User: The target is a DapH/DapD/GlmU-related protein from the Stutzerimonas stutzeri group, possibly a single domain of it, and the binder is a nanobody.

Target sequence: MGRIIFFKLWPFLKALVFLFKLLPRFFLSFLWSIATVFSGPFAVLFRYLSFSAKAGRFDKNTYIGTHVILKNIGNMEVGENFSLHDFCYVDAVGGIRVGHNVSIAHGSSLISFNHTWDAVDVPIKYNPVKKAPIVIGDNVWIGCGVRIMPGVTIGERSIVAAGSVVVKDVPENTIVGGVPAKVIKAI

Starting nanobody: QVQLVESGGGLVQAGGSLRLSCAASGFTVSGKSMRWYRQAPGKEREWVAAIYGSRGLTYYADSVKGRFTISRDNAKNTVYLQMNSLKPEDTAVYYCNVRVLGSGLELEDYWGQGTQVTVSA

The two are predicted to dock like this:
């Protein structure tokens, strides 16, 4: 029901996103802080509009769940039918690109940077960060509680099992899992 | 055997254009993550552009966005890098890269020998 109505209303929703883009950033952040804790169709709509207004590229039928933390999403591009479920953490400072028909289950993290450790006389937490993009192909399912680390490309039509820590690229047409994630099987 | 052969490099004036080719054998480029890197003398190899997946999604480093275009021709099993508005800082050896799933279920990197691009002021 919601996706069918979304398609029929797409030109109108695109116009609303454009209007949301005209709002001051502090007001968009205020709207987000309210919408992120509420349920129901209006909260879902406001989360969509707020996300889409801030994103580097937005598209049709995006779902953003409750209690999602979004940082630097001006560097984030998403395709059609993207779902980012409750309690996900996204920091796109190094860039994040997501294809079509991707679902990221609740409590997962996409982190496009890491601390370095080369300055041996400086605590690691004060060492400079290194940014690296995350790329997710089409038709990918990310299980709940997954950590996707900087510089990772996740191949199209792949599944990342719940609880996995993805530190290396995931081949297309596979299921991966574990800490660190490894290929479990081809599909 | 996976092989990548780059070609199309050369000497060009600033503001000019070149088109690099990466001919692939031993695998099909469709559906793979095909990437261009470059390495200037005394510097680390840096990523430039990528074409990914069966839709051919393209990605670019900020330093080349808007000037370079990656593309592929599946029938010729070849990936291209069209470089426009070239600058002296684009001078480097350009390498093509692919990651292919190996027999141990691990992705393996394959590199070509590279092609030199020199941009004069």
């Amino acid at each position: 029901m919601g996706r069918i109505i979304f398609f029929k209303l797409w030109p109108f929703l695109k116009a609303l996103v454009f209007l949301f883009k005209l709002l001051p950033r502090f007001f968009l952040s205020f709207l987000w802080s309210i919408a992120t804790v509420f349920s129901g169709p209006f909260a879902v709509l406001f989360r969509y509009l707020s996300f889409s207004a801030k994103a580097g590229r937005f598209d049709k039928n995006t779902y953003i769940g409750t209690h999602v933390i979004l940082k630097n999403i001006g560097n984030m591009e998403v395709g059609e039918n993207f779902s980012l479920h409750d309690f996900c953490y996204v920091d796109a400072v190094g860039g994040i690109r997501v294809g079509h028909n991707v679902s990221i289950a609740h409590g997962s993290s996409l982190i496009s940077f890491n601390h370095t450790w080369d300055a041996v006389d400086v605590p690691i937490k004060y060492n400079p960060v290194k940014k690296a993009p995350i790329v997710i192909g089409d038709n990918v399912w990310i299980g709940c509680g997954v950590r996707i680390m900087p510089g990772v490309t996740i191949g199209e039509r792949s599944i990342v099992a719940a609880g996995s820590v993805v530190v290396k690229d995931v081949p297309e047409n596979t299921i991966v899992g574990g800490v660190p994630a490894k290929v479990i099987k081809a599909i | 055997q996976v092989q990548l052969v780059e070609s199309g490099g050369g000497l060009v004036q600033a503001g000019g254009s070149l088109r690099l080719s990466c001919a692939a054998s031993g695998f099909t480029v469709s559906g793979k993550s095909m990437r261009w890197y470059r390495q200037a003398p005394g510097k680390e190899r840096e990523w430039v552009a990528a074409i990914y997946g069966s839709r051919g999604l393209t990605y670019y480093a900020d330093s080349v966005k808007g000037r370079f275009t990656i593309s592929r021709d599946n029938a010729k099993n070849t990936v291209y890098l069209q470089m426009n508005s070239l600058k002296p800082e684009d001078t480097a050896v350009y390498y093509c890269n692919v990651r292919v799933l190996g027999s141990g279920l691990e992705l393996e990197d394959y590199w070509g020998q590279g092609t030199q691009v020199t941009v004069s002021a």

Where is the site?

Model: It spans target strands carrying R97, V135 and V183, and loops carrying H100, D138, T153, E156, D169 and E172. Numbering is sequential along each chain, with no antibody scheme. All structures and binding effects here are predictions from computer models, not measurements.

User: What does R55S, in the nanobody's CDR2, do?

Model: The starting design has no reliable placement on the target, so R55 has no assignable partners. Predicted binding is weaker with serine. The variant's placement is equally uncertain, so contacts cannot explain the drop, and the start remains the current lead.

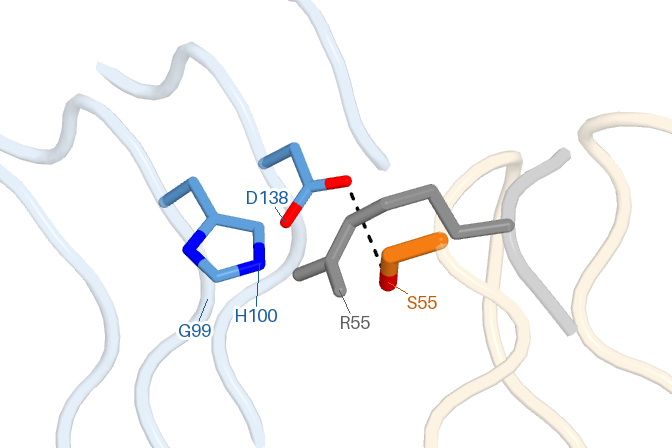
R55S near target G99, H100 and D138, with the old side chain gray, the new one orange and target residues blue. In every panel, a dashed line is a polar contact in that particular model; the text follows the consensus of the predictions, so the two can differ.

User: And Y52L, also in CDR2?

Model: Y52 likewise has no dependable contacts. This variant outperforms the start in silico and becomes the current lead. The nanobody now has a defined position, with L52 against target T153. A smaller, nonaromatic side chain may fit there more easily.

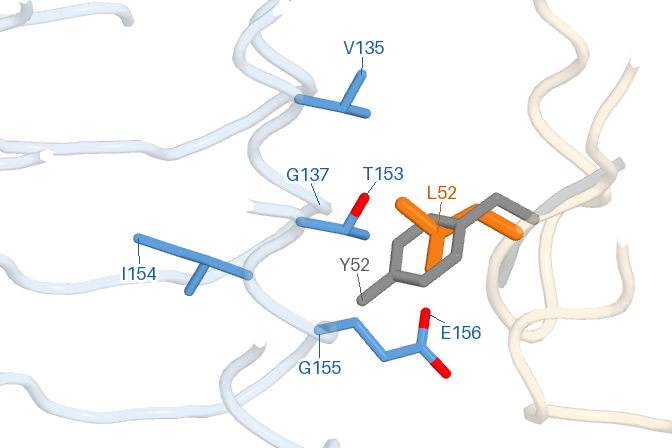
Y52L with target V135, T153 and E156.

User: What about Y59W?

Model: Y59, in CDR2, rests against target R97 and V135. The modelled interface improves, and the mutation is kept. Tryptophan retains both contacts and reaches target G95 and P133, suggesting that its broader ring covers more of this surface.

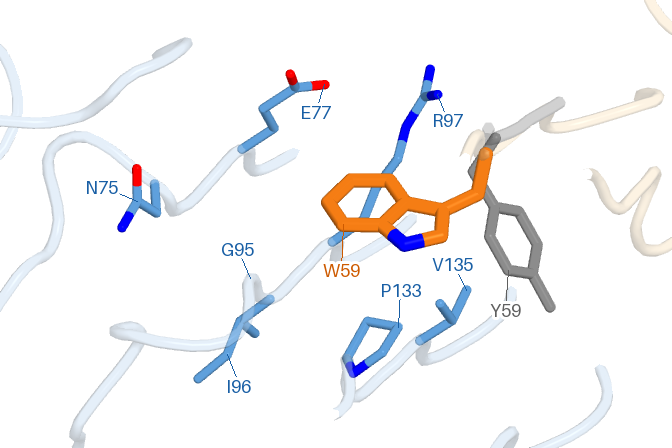
Y59W with target G95, R97, P133 and V135.

User: What if it becomes aspartate, W59D?

Model: W59 covers those four target residues. Predicted binding is far weaker without it, so tryptophan stays. The variant has no reliable placement. Although target R97 offers an opposite charge, a short carboxylate probably cannot replace the ring's nonpolar surface.

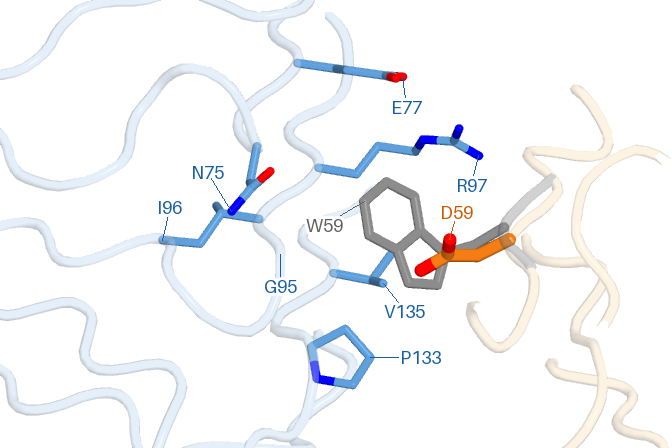
W59D with target R97, P133 and V135.

User: How do R55K and L57W fare together?

Model: In the current lead, R55 lies against target H100, hydrogen bonds to it and forms a salt bridge with target D138. Its CDR2 neighbor L57 contacts target R97. The pair underperforms badly in silico and is dropped. The binding position becomes uncertain, perhaps through lost arginine bonds, tryptophan's bulk or both.

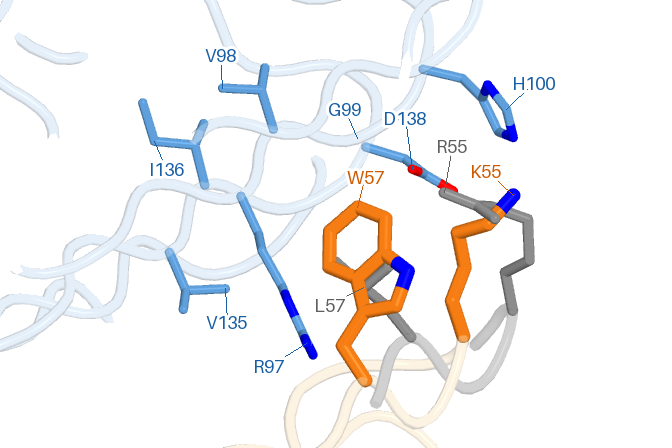
R55K and L57W with target R97, H100 and D138.

User: And K32H with R55I?

Model: K32, in CDR1, sits against target E172 in a salt bridge, while R55 engages target H100 and D138. The modelled interface deteriorates sharply, and neither mutation is kept. No dependable placement remains. Losing two positive charges opposite acidic residues is a plausible cause, though their shares cannot be separated.

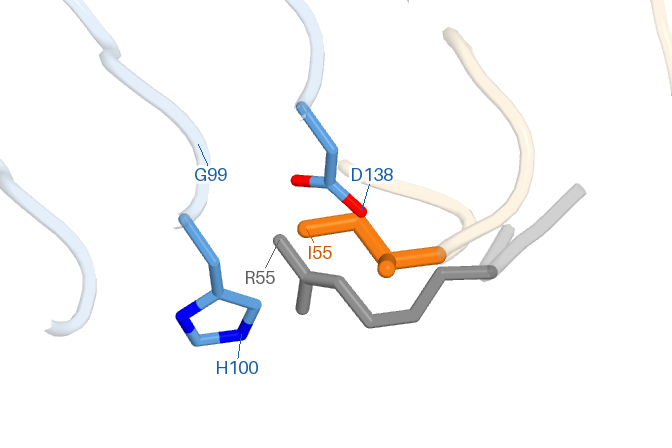
R55I with target G99, H100 and D138.

User: What happens with T58F?

Model: T58, in CDR2, makes a backbone hydrogen bond to target R97. Predicted binding is stronger, making this variant the current lead. Phenylalanine keeps that bond and adds no contact, so the contacts leave the gain unexplained.

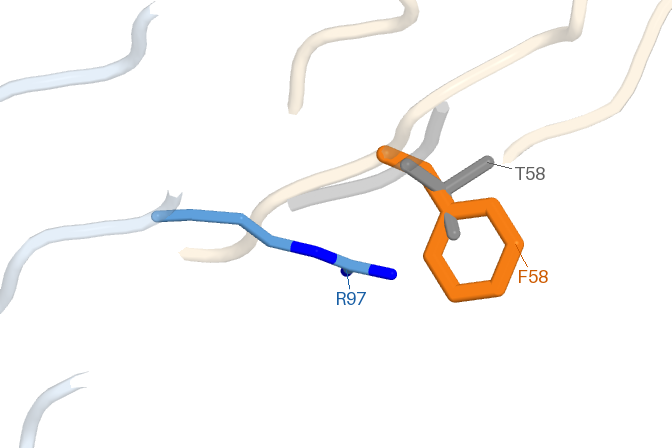
T58F with target R97.

User: How about G53L?

Model: G53, in CDR2, just grazes target E156. The variant falls far below the current lead in silico, so glycine stays. It cannot be placed reliably; leucine may crowd the target, or the loop may need glycine's backbone freedom.

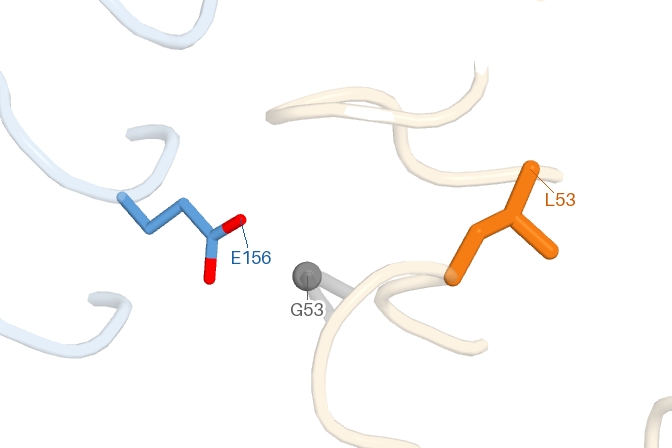
G53L laid onto the earlier design's pose, with target E156.

User: What do S33A and L57M do together?

Model: S33, in CDR1, brushes target T153, and L57 contacts target R97. The modelled interface improves, and both mutations carry forward. A33 still only brushes T153, while M57 touches both R97 and G99 on the target. W59 loses target P133. Methionine's flexible reach may help, but neither mutation can be credited alone.

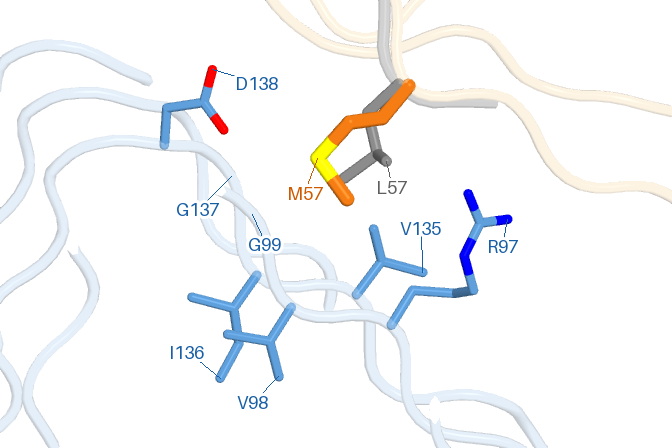
L57M with target R97, G99 and V135.

User: And G31A, in CDR1?

Model: G31 lightly touches target E156 and E172. Predicted binding is essentially unchanged, so the current lead stands. Alanine settles against E172 and W59 regains target P133, but these additions apparently count for little.

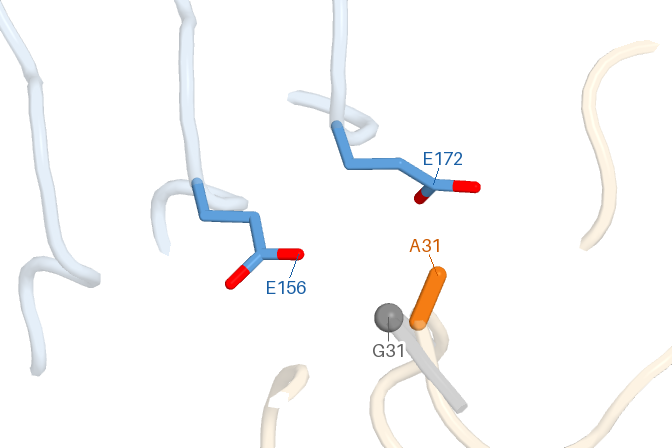
G31A with target E156 and E172.

User: What about G53Y with L101N?

Model: G53 skims target E156, and L101, in CDR3, leans on target V183. In silico the pair underperforms by a wide margin and is discarded. Its placement is unreliable. Bulk at 53 could be responsible, as with leucine, but a polar residue at 101 may also contribute.

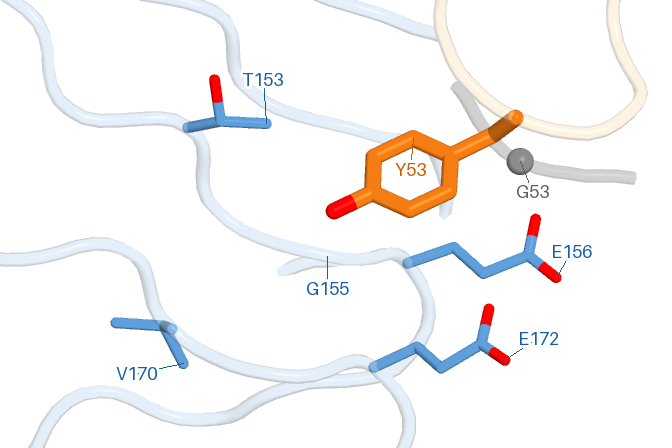
G53Y with target T153, E156 and E172.

User: How does G31T compare?

Model: G31 again has only glancing contact with target E156 and E172. The modelled interface is about as good as before, and glycine is retained. Threonine rests against E172 and hydrogen bonds to it, while W59 regains target R97. The new bond may merely replace one with water.

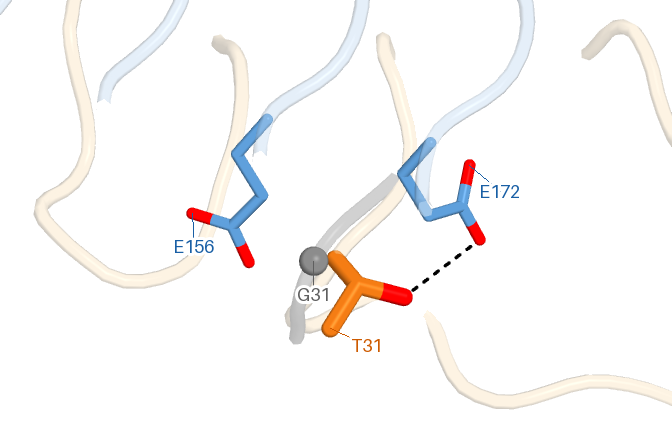
G31T with target E156 and E172.

User: What does the reversal W59Y do?

Model: In the current lead, W59 lies against target V135. Predicted binding is weaker with tyrosine, so W59 remains. Y59 still touches V135, but M57 loses target R97. The larger ring may help seat the neighboring part of CDR2.

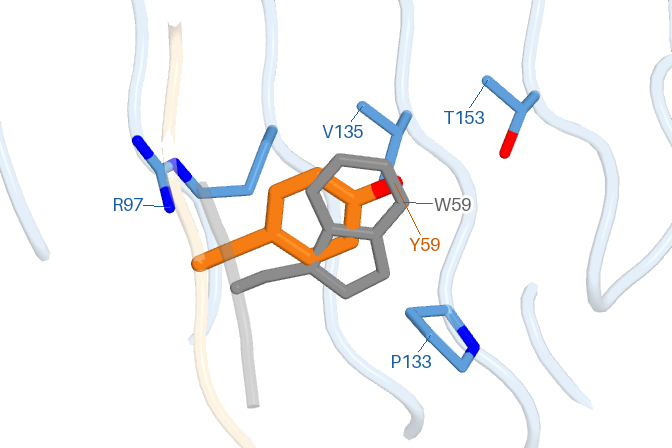
W59Y with target R97, P133 and V135.

User: And R55K on its own?

Model: R55 has its hydrogen bond and close contact with target H100, plus the salt bridge to target D138. Lysine underperforms in silico and is not adopted. It only grazes target D138 and E156, and M57 loses target G99. Charge alone seems insufficient: arginine's longer reach and multiple hydrogen bond donors probably matter.

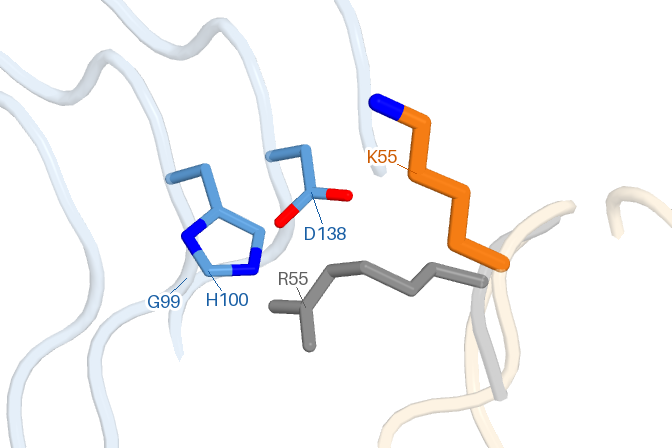
R55K with target G99, H100 and D138.

User: What about L105N, in CDR3?

Model: L105 contacts target V183. Predicted binding hardly changes, and the current lead keeps leucine. Asparagine maintains the contact, suggesting that this position does not strictly need a hydrophobic side chain.

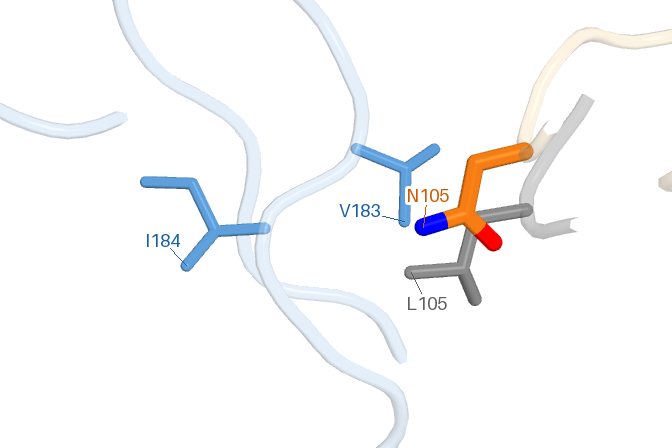
L105N with target V183 and I184.

User: How does F58L fare?

Model: F58 makes the backbone hydrogen bond to target R97. The modelled interface deteriorates, so phenylalanine stays. Leucine preserves the bond, as threonine does, so contacts again give no explanation. The ring might support the nanobody's own local shape.

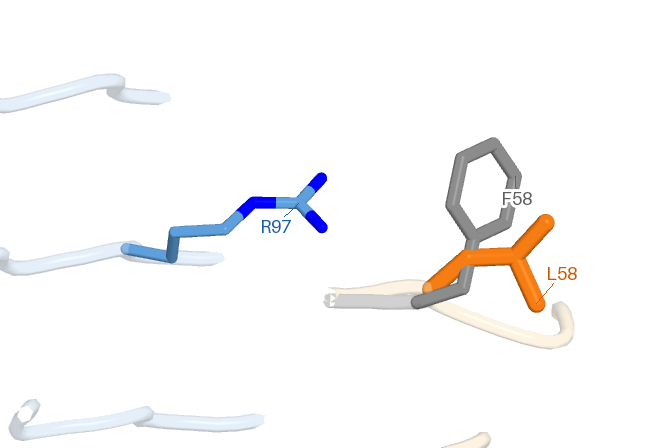
F58L with target R97.

User: And L52F?

Model: L52 sits against target T153. Predicted binding is much weaker, and leucine is kept. F52 touches more of the target, namely V135, G137, T153 and G155, and the nanobody's R99 gains close contact with target D169. However, L101 loses target V183. Since tyrosine also trails leucine here, an aromatic ring may be too bulky and shift the nanobody.

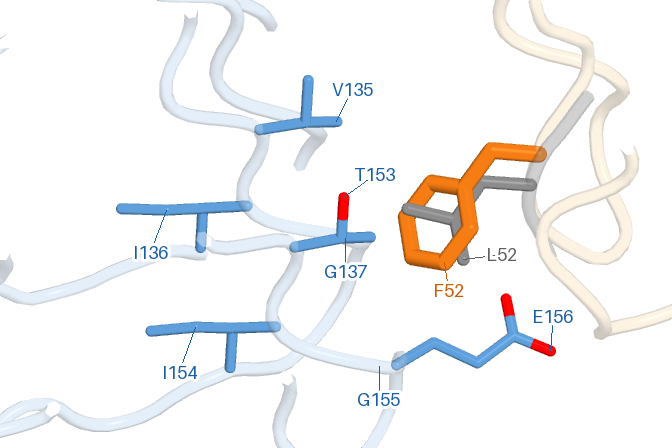
L52F with target V135, G137, T153 and G155.

User: Which design is best overall?

Model: The one carrying S33A, Y52L, L57M, T58F and Y59W. It far outperforms the start in silico, and its predicted interface is confident.

Final nanobody: QVQLVESGGGLVQAGGSLRLSCAASGFTVSGKAMRWYRQAPGKEREWVAAILGSRGMFWYADSVKGRFTISRDNAKNTVYLQMNSLKPEDTAVYYCNVRVLGSGLELEDYWGQGTQVTVSA

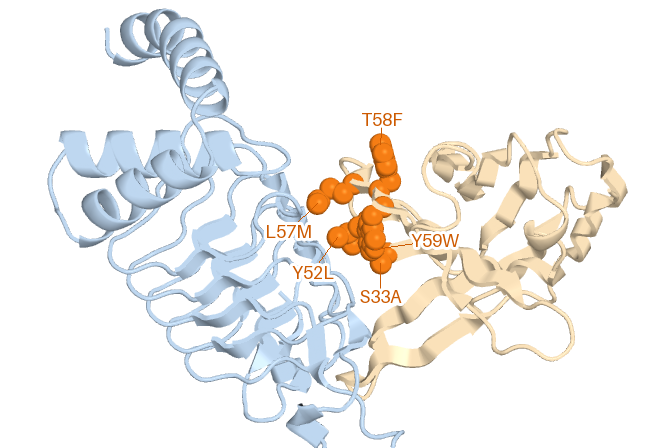
The final complex, with the target pale blue, the nanobody pale orange and side chains that differ from the start as orange spheres.

User: What does this target want from a binder?

Model: The predictions favor a closely fitted CDR2: leucine at 52 against target T153, tryptophan at 59 over target V135, and arginine at 55 engaging target H100 and D138. They also favor glycine at 53 and, for unclear reasons, phenylalanine at 58. Methionine at 57 and alanine at 33 are supported only as a pair.

Around this core, the model pairs positive side chains with the target's acidic loops: nanobody K32 with target E172, and nanobody R35 and R99 with target D169. Nanobody S54 hydrogen bonds to target E156. In CDR3, L101 and L105 meet target V183, while L107 meets target D169 and P171. Of these, only 105 is varied alone, and it tolerates asparagine, much as 31 tolerates alanine or threonine.

The predictions argue against aromatic rings at 52, bulk at 53, aspartate or the smaller tyrosine ring at 59, and replacing R55, even with lysine. Extra contacts alone do not guarantee stronger predicted binding.